Scientist: How can an antibody grip a largely helical surface where lysines and glutamates lie among leucines and aromatic rings? That is the problem posed by this site on YaaL, an uncharacterized protein from Bacillus subtilis.

The target sequence is: MGFLRKKTLRREFDEKLTEQLFKQKEEWNRQKKLVEKSLEPSAEVLYELKVAEAKYFFYLREAKQRNLKISRWK

The starting Fv is: VH: EVQLVESGAEVKKPGSSVKVSCKASGGTLSLYQFSWVRQAPGQGLEWMGRISPLQGTARYAQKFQGRVTITADESTSTAYMELSSLRSEDTAVYYCARPSVEDFYFYFAYWGQGTTVTVSS VL: QSALTQPASVSGSLGQSVTISCTGTSSDVGRYNYVSWYQQHPGKAPNLMIYDTNRASGVSNRFSGSKSGNTASLTISGLQAEDEADYYCSSEPDIDYIVFGGGTKLTVL

Co-folded model of the target and the binder:
């Protein structure tokens, strides 16, 4: 019977997705702070911020679509 | 301190277009999403859409899809909203708004002073 | 439905407390969406008061936000005359889409 294993794998996937979401949120915030501190941010710095933002939005959309509880937001 | 300064009031005829500007101060435009919110006389707030200047993408409320265009100019730190095919019911105050440094930008910490657009037949 | 429902008006006496409700679906208020609250005086732009359950910078501790189930609430204690205004809730039912409640007029008696 794979029923119990399917529920366990789904829970583990959701926990990993939540972990990745917080990691990407922290990375996005770090990149924003670097840009805020720069007088004239370089194209490379702005590109890295663009990538970090896109990654964070991707994981956030996945979390919302899966109706995950994101407890650190409270 | 962040300031959002909008362009002046406009009087328009039905069928024309209006383009409202929102000049942002106090930081790099690419850090934030910018939204446009309108309010007809005696009515509530209505979200029209937003732009991610960094991603170069905009999202619009379904009601305005096809009539609204939101753009940004990084060199002048200015966001724009253009509404076409104006009708009398488009008479409203038009606000630009953006979040603070919050990660989710689903709230509006900073607002422009509002631009009154009057569409008279 | 993604609509946020607020009472059209509420009233309270000076020094009393009032609660303004904002009710929607789980996608509007629920576990992973944030609800924000705005105060608007006549002729002025809206002002952020609460995001989720946190007060915005400079907002009096007389204002508090809470949520339970599909309902968010703004509570104003120790009512003062300047609290008389329109109040709007807002949420993001989809990451790229914002909705506002219809607004609540608070009258201070």
């Amino acid at each position: 019977m794979g029923f119990l294993r399917k529920k366990t794998l789904r829970r583990e996937f959701d926990e990993k997705l939540t972990e990745q979401l917080f990691k990407q949120k922290e990375e996005w915030n770090r990149q924003k702070k670097l840009v805020e501190k720069s007088l004239e941010p370089s194209a490379e710095v702005l590109y890295e911020l663009k990538v970090a933002e896109a990654k964070y939005f991707f994981y956030l959309r996945e979390a919302k679509q899966r109706n995950l509880k994101i407890s650190r937001w409270k | 301190e962040v300031q959002l300064v909008e362009s002046g009031a406009e009087v328009k005829k039905p069928g024309s277009s209006v383009k409202v500007s929102c000049k942002a101060s106090g930081g790099t435009l690419s850090l934030y999403q910018f939204s446009w919110v309108r309010q007809a006389p005696g009515q509530g707030l209505e979200w029209m859409g937003r732009i991610s200047p960094l991603q170069g993408t905009a999202r619009y409320a379904q009601k305005f899809q096809g009539r609204v265009t939101i753009t940004a100019d990084e060199s002048t730190s200015t966001a724009y909203m253009e509404l076409s095919s104006l009708r009398s019911e488009d008479t409203a105050v038009y606000y630009c708004a953006r979040p603070s440094v919050e990660d989710f930008y689903f709230y509006f910490a900073y607002w422009g002073q509002g631009t009154t657009v009057t569409v008279s037949s | 439905q993604s609509a946020l429902t607020q009472p059209a008006s509420v009233s309270g006496s000076l020094g009393q407390s009032v609660t303004i409700s904002c009710t929607g679906t789980s996608s509007d208020v629920g576990r992973y969406n944030y609800v924000s609250w705005y105060q608007q005086h006549p002729g002025k732009a809206p002002n952020l008061m609460i995001y989720d359950t946190n007060r915005a910078s400079g907002v009096s501790n007389r204002f508090s936000g809470s949520k339970s189930g599909n309902t968010a609430s703004l509570t104003i204690s120790g009512l003062q005359a300047e609290d008389e205004a329109d109040y709007y809730c807002s949420s993001e039912p989809d990451i790229d889409y914002i909705v506002f409640g219809g607004g609540t007029k608070l009258t201070v008696l």

Colleague: It has to cover nonpolar surface while accommodating the charges nearby. All structures and binding effects here are computed, with none measured experimentally. Numbering is sequential along each chain, not by an antibody scheme. Binder residues carry VH or VL, and the rest are the target's.

Scientist: What happens with VH Gln55 to Arg in CDR-H2 and VL Ile95 to Asp in CDR-L3?

Colleague: Predicted affinity is lower than at the start. Both substitutions add charge, but neither this design nor the starting one has a reliably modelled pose, so contacts cannot explain it.

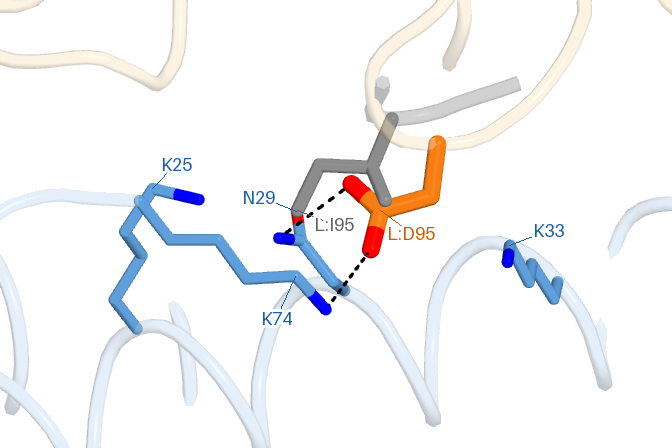
VL Ile95 to Asp near target Lys25, Asn29, Lys33 and Lys74, with the old binder overlaid on the new pose, the old side chain gray, the new one orange and target residues blue. These views use one predicted model apiece and draw its polar contacts as dashes; the text goes by what most predictions agree on, which may be fewer bonds.

Scientist: And VH Leu54 to Phe in CDR-H2 with VL Asn33 to Asp in CDR-L1?

Colleague: Computed binding is about the same. With the added ring and acid, the binder's placement remains uncertain.

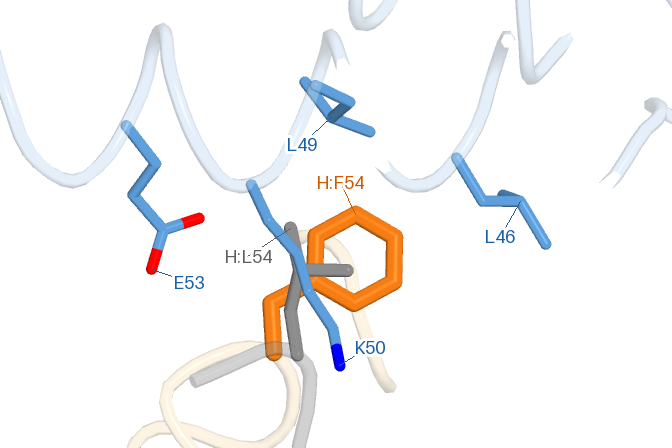
VH Leu54 to Phe near target Leu46, Leu49, Lys50 and Glu53.

Scientist: What about VH Gln33 to Lys, VH Asp103 to Ser and VL Ile95 to Gln?

Colleague: Predicted affinity hardly moves. CDR-H1 gains a positive charge, CDR-H3 loses a negative one and CDR-L3 becomes more polar, still without a trustworthy pose.

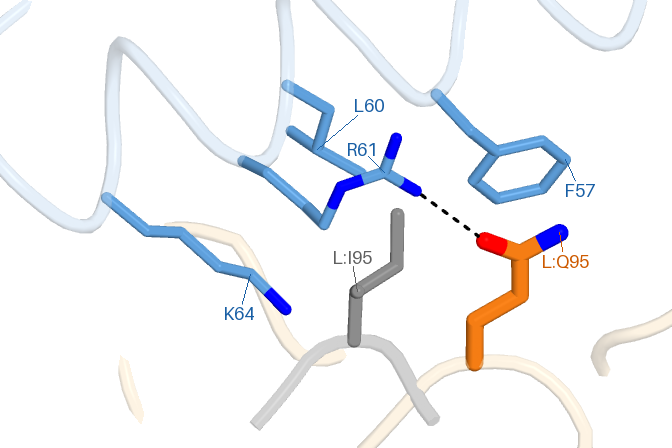
VL Ile95 to Gln near target Phe57, Leu60, Arg61 and Lys64.

Scientist: Suppose the design has VH Tyr32 to Ile, VH Glu102 to Asp and VL Tyr34 to Val?

Colleague: Computed binding stays level. CDR-H1 and CDR-L1 each lose a ring and a CDR-H3 acid shortens, but the complex is too uncertain to interpret.

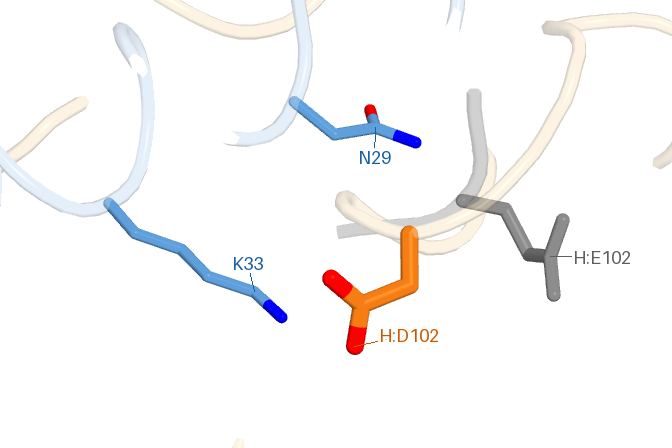
VH Glu102 to Asp near target Asn29 and Lys33.

Scientist: How about VH Asp103 to Leu, VL Tyr34 to Ser and VL Asp96 to Trp?

Colleague: There is little predicted change in binding. Swapping an acid for a hydrophobic residue in both CDR3 loops leaves the pose unresolved.

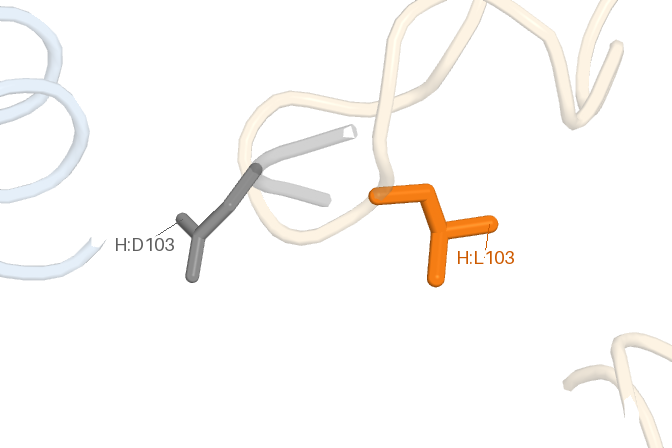
VH Asp103 to Leu, with the old binder overlaid on the new pose and no target residue close enough to draw.

Scientist: And VH Leu31 to Lys with VH Tyr105 to Ile?

Colleague: That pair is predicted to weaken binding. It puts a charge in CDR-H1 and removes a ring from CDR-H3, though no dependable contacts show which matters. The starting Fv remains the working design.

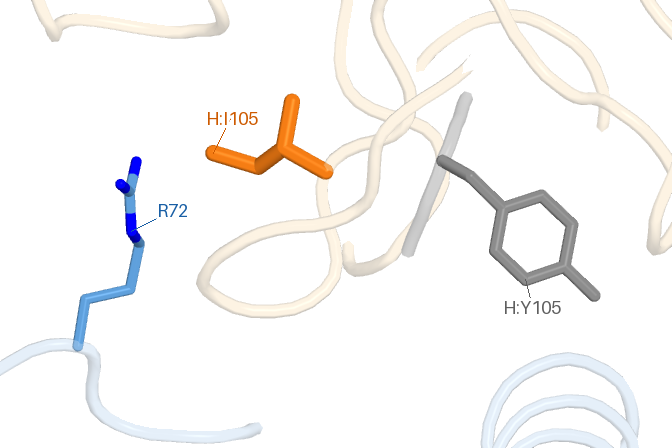
VH Tyr105 to Ile near target Arg72, with the old binder overlaid on the new pose.

Scientist: What comes of VH Thr28 to Lys, VH Val101 to Glu and VL Tyr32 to Phe?

Colleague: Predicted affinity is higher, and all three enter the working design. A credible pose now appears. VH Lys28 in CDR-H1 hydrogen-bonds to the backbone of target Val35 and Ser38 and rests against Val35 and Pro41. Lysine plausibly suits this helix end, where backbone carbonyls tend to be exposed. VL Phe32 in CDR-L1 nestles against target Leu21, Ala63 and Lys64, while VH Glu101 in CDR-H3 only grazes the surface. No single substitution can take the credit.

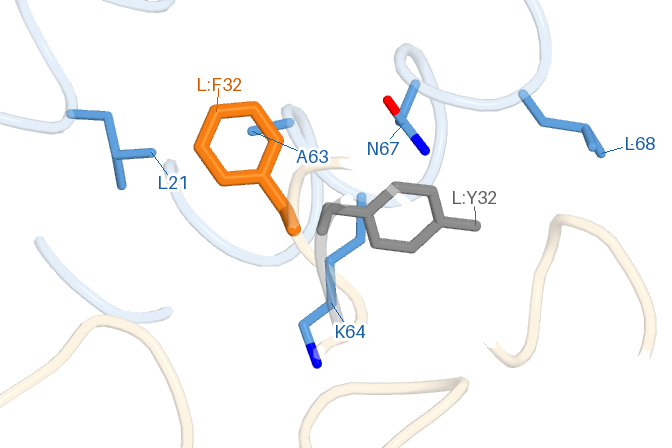
VL Tyr32 to Phe near target Leu21, Ala63, Lys64, Asn67 and Leu68.

Scientist: From there, what about VH Tyr107 to Thr, VL Arg31 to Gly and VL Glu92 to Asp?

Colleague: Computed binding goes up, so these are kept too. VL Arg31 lies against target Asn67, whereas the glycine just brushes Leu68, Lys69 and Ile70. VL Asp92 preserves the glutamate's salt bridge and backbone hydrogen bond to target Lys64, and VL Phe32 trades packing against that lysine for a backbone hydrogen bond. VH position 107 makes no lasting contact either way. Glycine may let CDR-L1 settle, but its effect is not isolated.

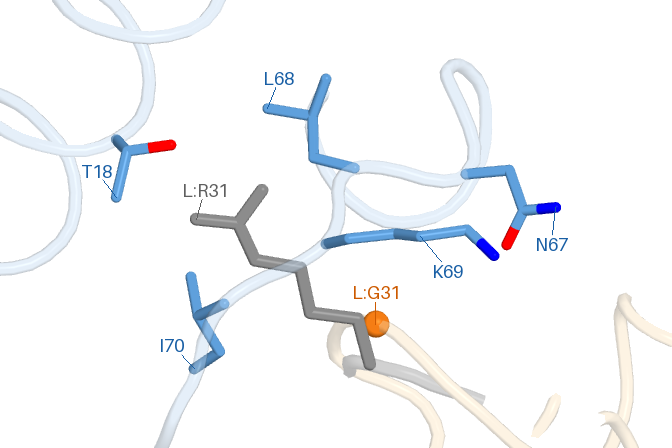
VL Arg31 to Gly near target Asn67, Leu68, Lys69 and Ile70.

Scientist: And VH Gly27 to His with VL Gly31 to Gln?

Colleague: Predicted affinity is essentially unchanged, and neither is kept. VH position 27 in CDR-H1 has no stable contact before or after. VL Gln31 merely skims target Asn67, suggesting that glycine is not essential there.

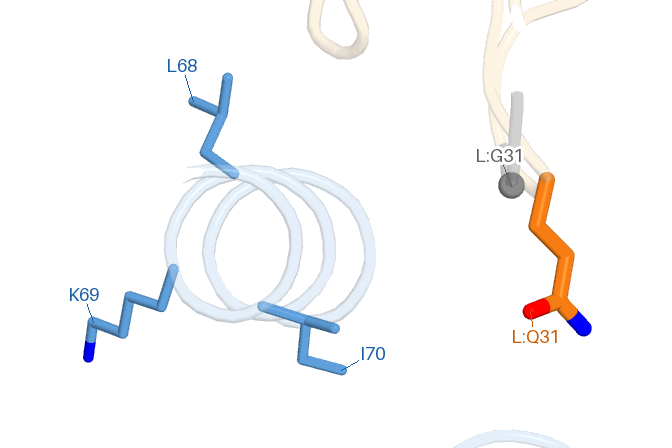
VL Gly31 to Gln near target Leu68, Lys69 and Ile70.

Scientist: What do VH Phe104 to Trp and VL Asp52 to Asn do?

Colleague: They are predicted to strengthen binding slightly, and both join the working design. In CDR-H3, VH Phe104 contacts target Lys25 and Trp73, while the larger tryptophan lies against Lys74. In CDR-L2, VL Asn52 replaces packing against target Trp73 with a hydrogen bond to its backbone. VL Tyr34 also gains packing against Lys74 and a hydrogen bond to its backbone. The small gain may reflect a better fit around the target's C-terminus.

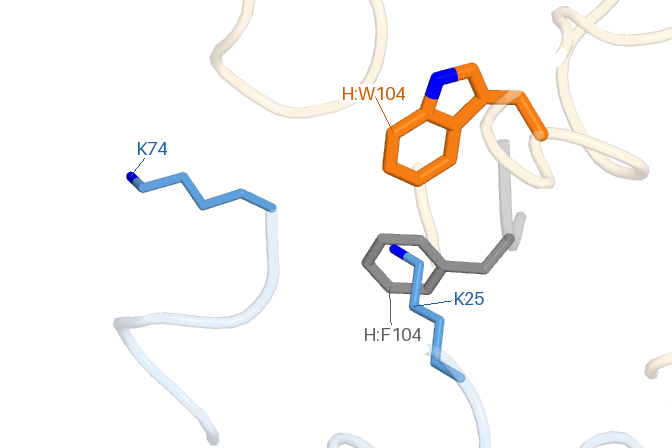
VH Phe104 to Trp near target Lys25 and Lys74, with the old binder overlaid on the new pose.

Scientist: How does a design with VH Ser52 to Asp, VL Asn52 to Asp and VL Asp94 to Ser fare?

Colleague: Computed binding goes down, so it is set aside. VH Ser52 in CDR-H2 scarcely reaches target Glu53. The aspartate forms a salt bridge with Lys50 but sits close to Glu53, where repulsion may offset the benefit. VL Asp52 still contacts Trp73 without bonding to its backbone, and VL Ser94 loses a faint contact with Lys64. VH Lys28 also rearranges, so the cause is unclear.

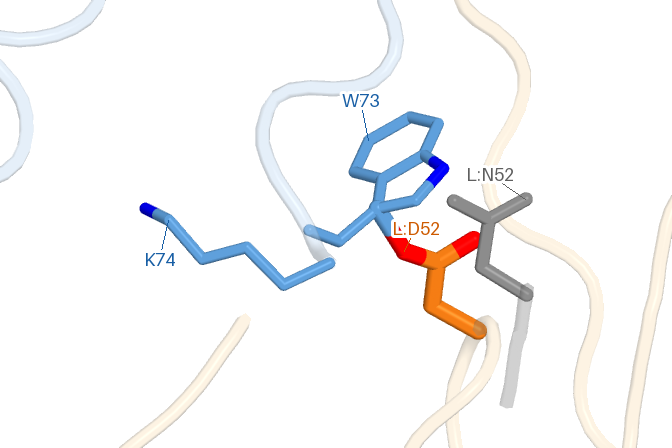
VL Asn52 to Asp near target Trp73 and Lys74.

Scientist: What about VH Glu101 to Val, VH Trp104 to Phe and VL Asp94 to Ser?

Colleague: Predicted affinity holds steady, and the working design stands. Where the glutamate only grazes target Asn29 and Lys32, VH Val101 makes a backbone hydrogen bond to Lys32 and touches Glu36. VH Phe104 contacts Lys25 in place of Lys74, and VL position 94 stays marginal. VL Asn52 loses its bond to the Trp73 backbone, so gains and losses may cancel.

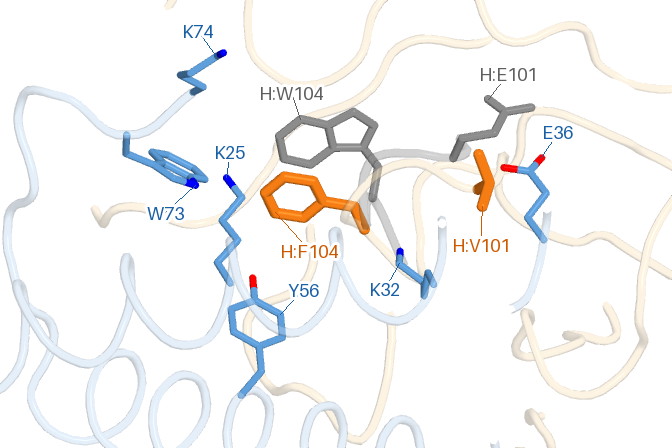
VH Trp104 to Phe and VH Glu101 to Val near target Lys25, Lys32, Glu36, Trp73 and Lys74.

Scientist: And VH Glu101 to Val and VH Trp104 to Phe with VL Phe32 to Tyr?

Colleague: Computed binding is again similar, and nothing carries forward. VH Val101 engages target Lys32, and VH Phe104 leaves Lys74 for Lys25, Tyr56 and Trp73. VL Tyr32 keeps much of the phenylalanine's packing, including Leu21, Ala63, Leu68 and Ile70, so this pocket apparently can hold either ring.

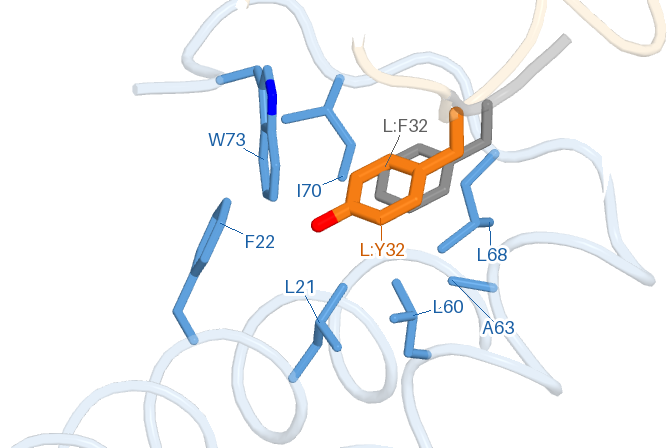
VL Phe32 to Tyr near target Leu21, Leu60, Ala63, Leu68, Ile70 and Trp73.

Scientist: What if VL Phe32 to Tyr comes with VH Thr107 to Phe and VL Asp92 to Glu?

Colleague: Binding is predicted to stay about the same, leaving the working design in place. Here VL Tyr32 gives up most of the pocket contacts and hydrogen-bonds to target Thr18 and the Asp14 backbone, which may compensate. VL Glu92 holds Lys64 as the aspartate does, and VH position 107 still has no steady partner.

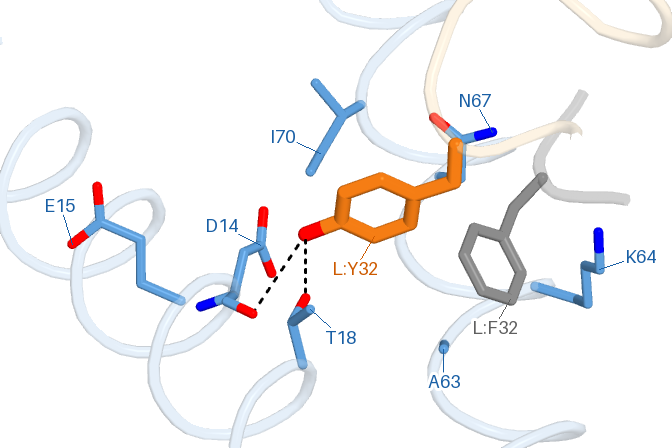
VL Phe32 to Tyr near target Asp14, Thr18, Lys64 and Asn67.

Scientist: What follows from VH Lys28 to Ser and VL Ile95 to Glu?

Colleague: Predicted affinity is much lower, and both are dropped. VH Ser28 loses the lysine's hydrogen bonds to the backbone of target Val35, Glu36 and Ser38, along with its packing, probably because it is too short. VL Ile95 covers target Phe57, Leu60 and Arg61; the glutamate gains a salt bridge with Arg61 but loses Leu60. The lost anchor, a charge on a nonpolar patch, or both could be responsible.

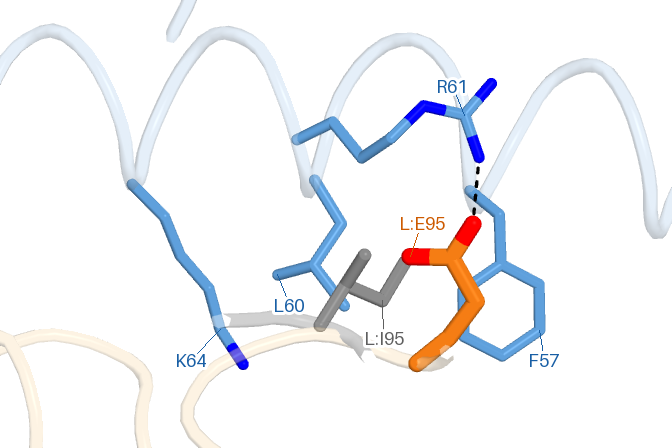
VL Ile95 to Glu near target Phe57, Leu60, Arg61 and Lys64.

Scientist: And VL Phe32 to Tyr, VL Asn33 to Asp and VL Asn52 to Asp?

Colleague: Together they are predicted to weaken binding, and are not kept. VL position 33 goes from glancing contacts to a salt bridge with target Lys64, and VL position 52 swaps its Trp73 backbone bond for a salt bridge with Arg72. But the pose shifts. VL Tyr32 lacks the phenylalanine's contacts with Leu21, Leu68 and Trp73, and VL Tyr34 lets go of Trp73 and Lys74. VH Arg50 and VH Arg59 approach target Arg61, and VL Lys67 approaches Arg72. Lost packing and repulsion may outweigh the new bridges.

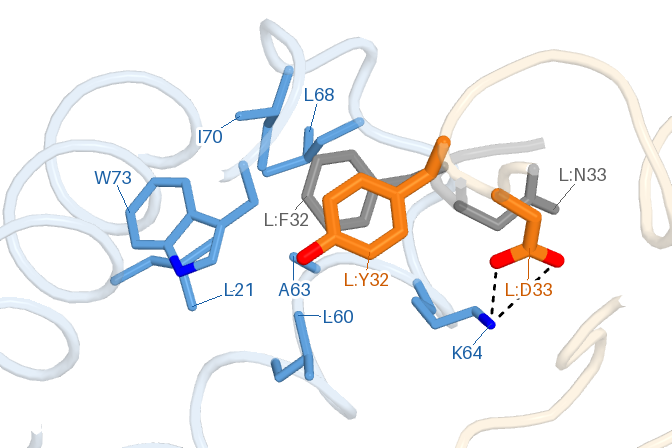
VL Phe32 to Tyr and VL Asn33 to Asp near target Leu21, Leu60, Lys64, Ile70 and Trp73.

Scientist: Which design is best overall?

Colleague: The working design, with VH Thr28 to Lys, Val101 to Glu, Phe104 to Trp and Tyr107 to Thr, plus VL Arg31 to Gly, Tyr32 to Phe, Asp52 to Asn and Glu92 to Asp. Its predicted affinity is far higher than at the start, though the interface is modelled with only moderate confidence.

Its sequence is: VH: EVQLVESGAEVKKPGSSVKVSCKASGGKLSLYQFSWVRQAPGQGLEWMGRISPLQGTARYAQKFQGRVTITADESTSTAYMELSSLRSEDTAVYYCARPSEEDWYFTFAYWGQGTTVTVSS VL: QSALTQPASVSGSLGQSVTISCTGTSSDVGGFNYVSWYQQHPGKAPNLMIYNTNRASGVSNRFSGSKSGNTASLTISGLQAEDEADYYCSSDPDIDYIVFGGGTKLTVL

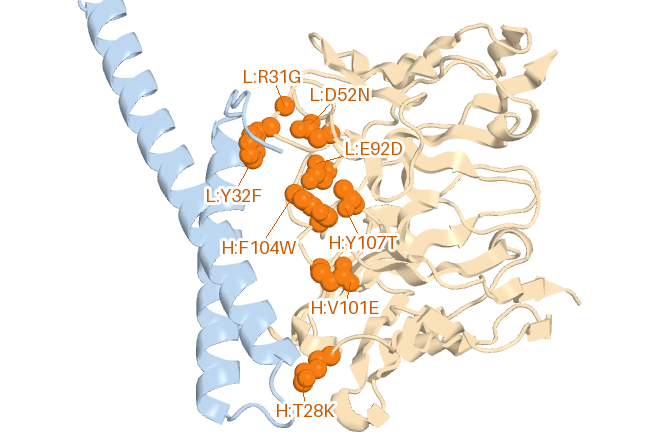
The final complex, with the target pale blue, the binder pale orange and side chains that differ from the start as orange spheres.

Scientist: So what does this target want from a binder?

Colleague: The predictions favor a long hydrogen-bond donor, VH Lys28, at the helix end around target Val35, an aromatic ring at VL 32 by Leu21 and Ile70, and a nonpolar side chain at VL 95 over Phe57 and Leu60. Either acid at VL 92 pairs with target Lys64, while VL Asp96 pairs with Arg61 and VH Glu102 with Lys33. VH Leu31, VH Leu54 and VH Tyr105 add packing, and VH Trp104, VL Tyr34 and a neutral VL Asn52 hold the C-terminus. VH 101 and VH 107 appear tolerant.

Because the substitutions come in groups, these preferences are inferences. The predictions argue against shortening VH Lys28 while charging VL Ile95, against an acid beside target Glu53, and against salt bridges that cost packing or bring like charges together.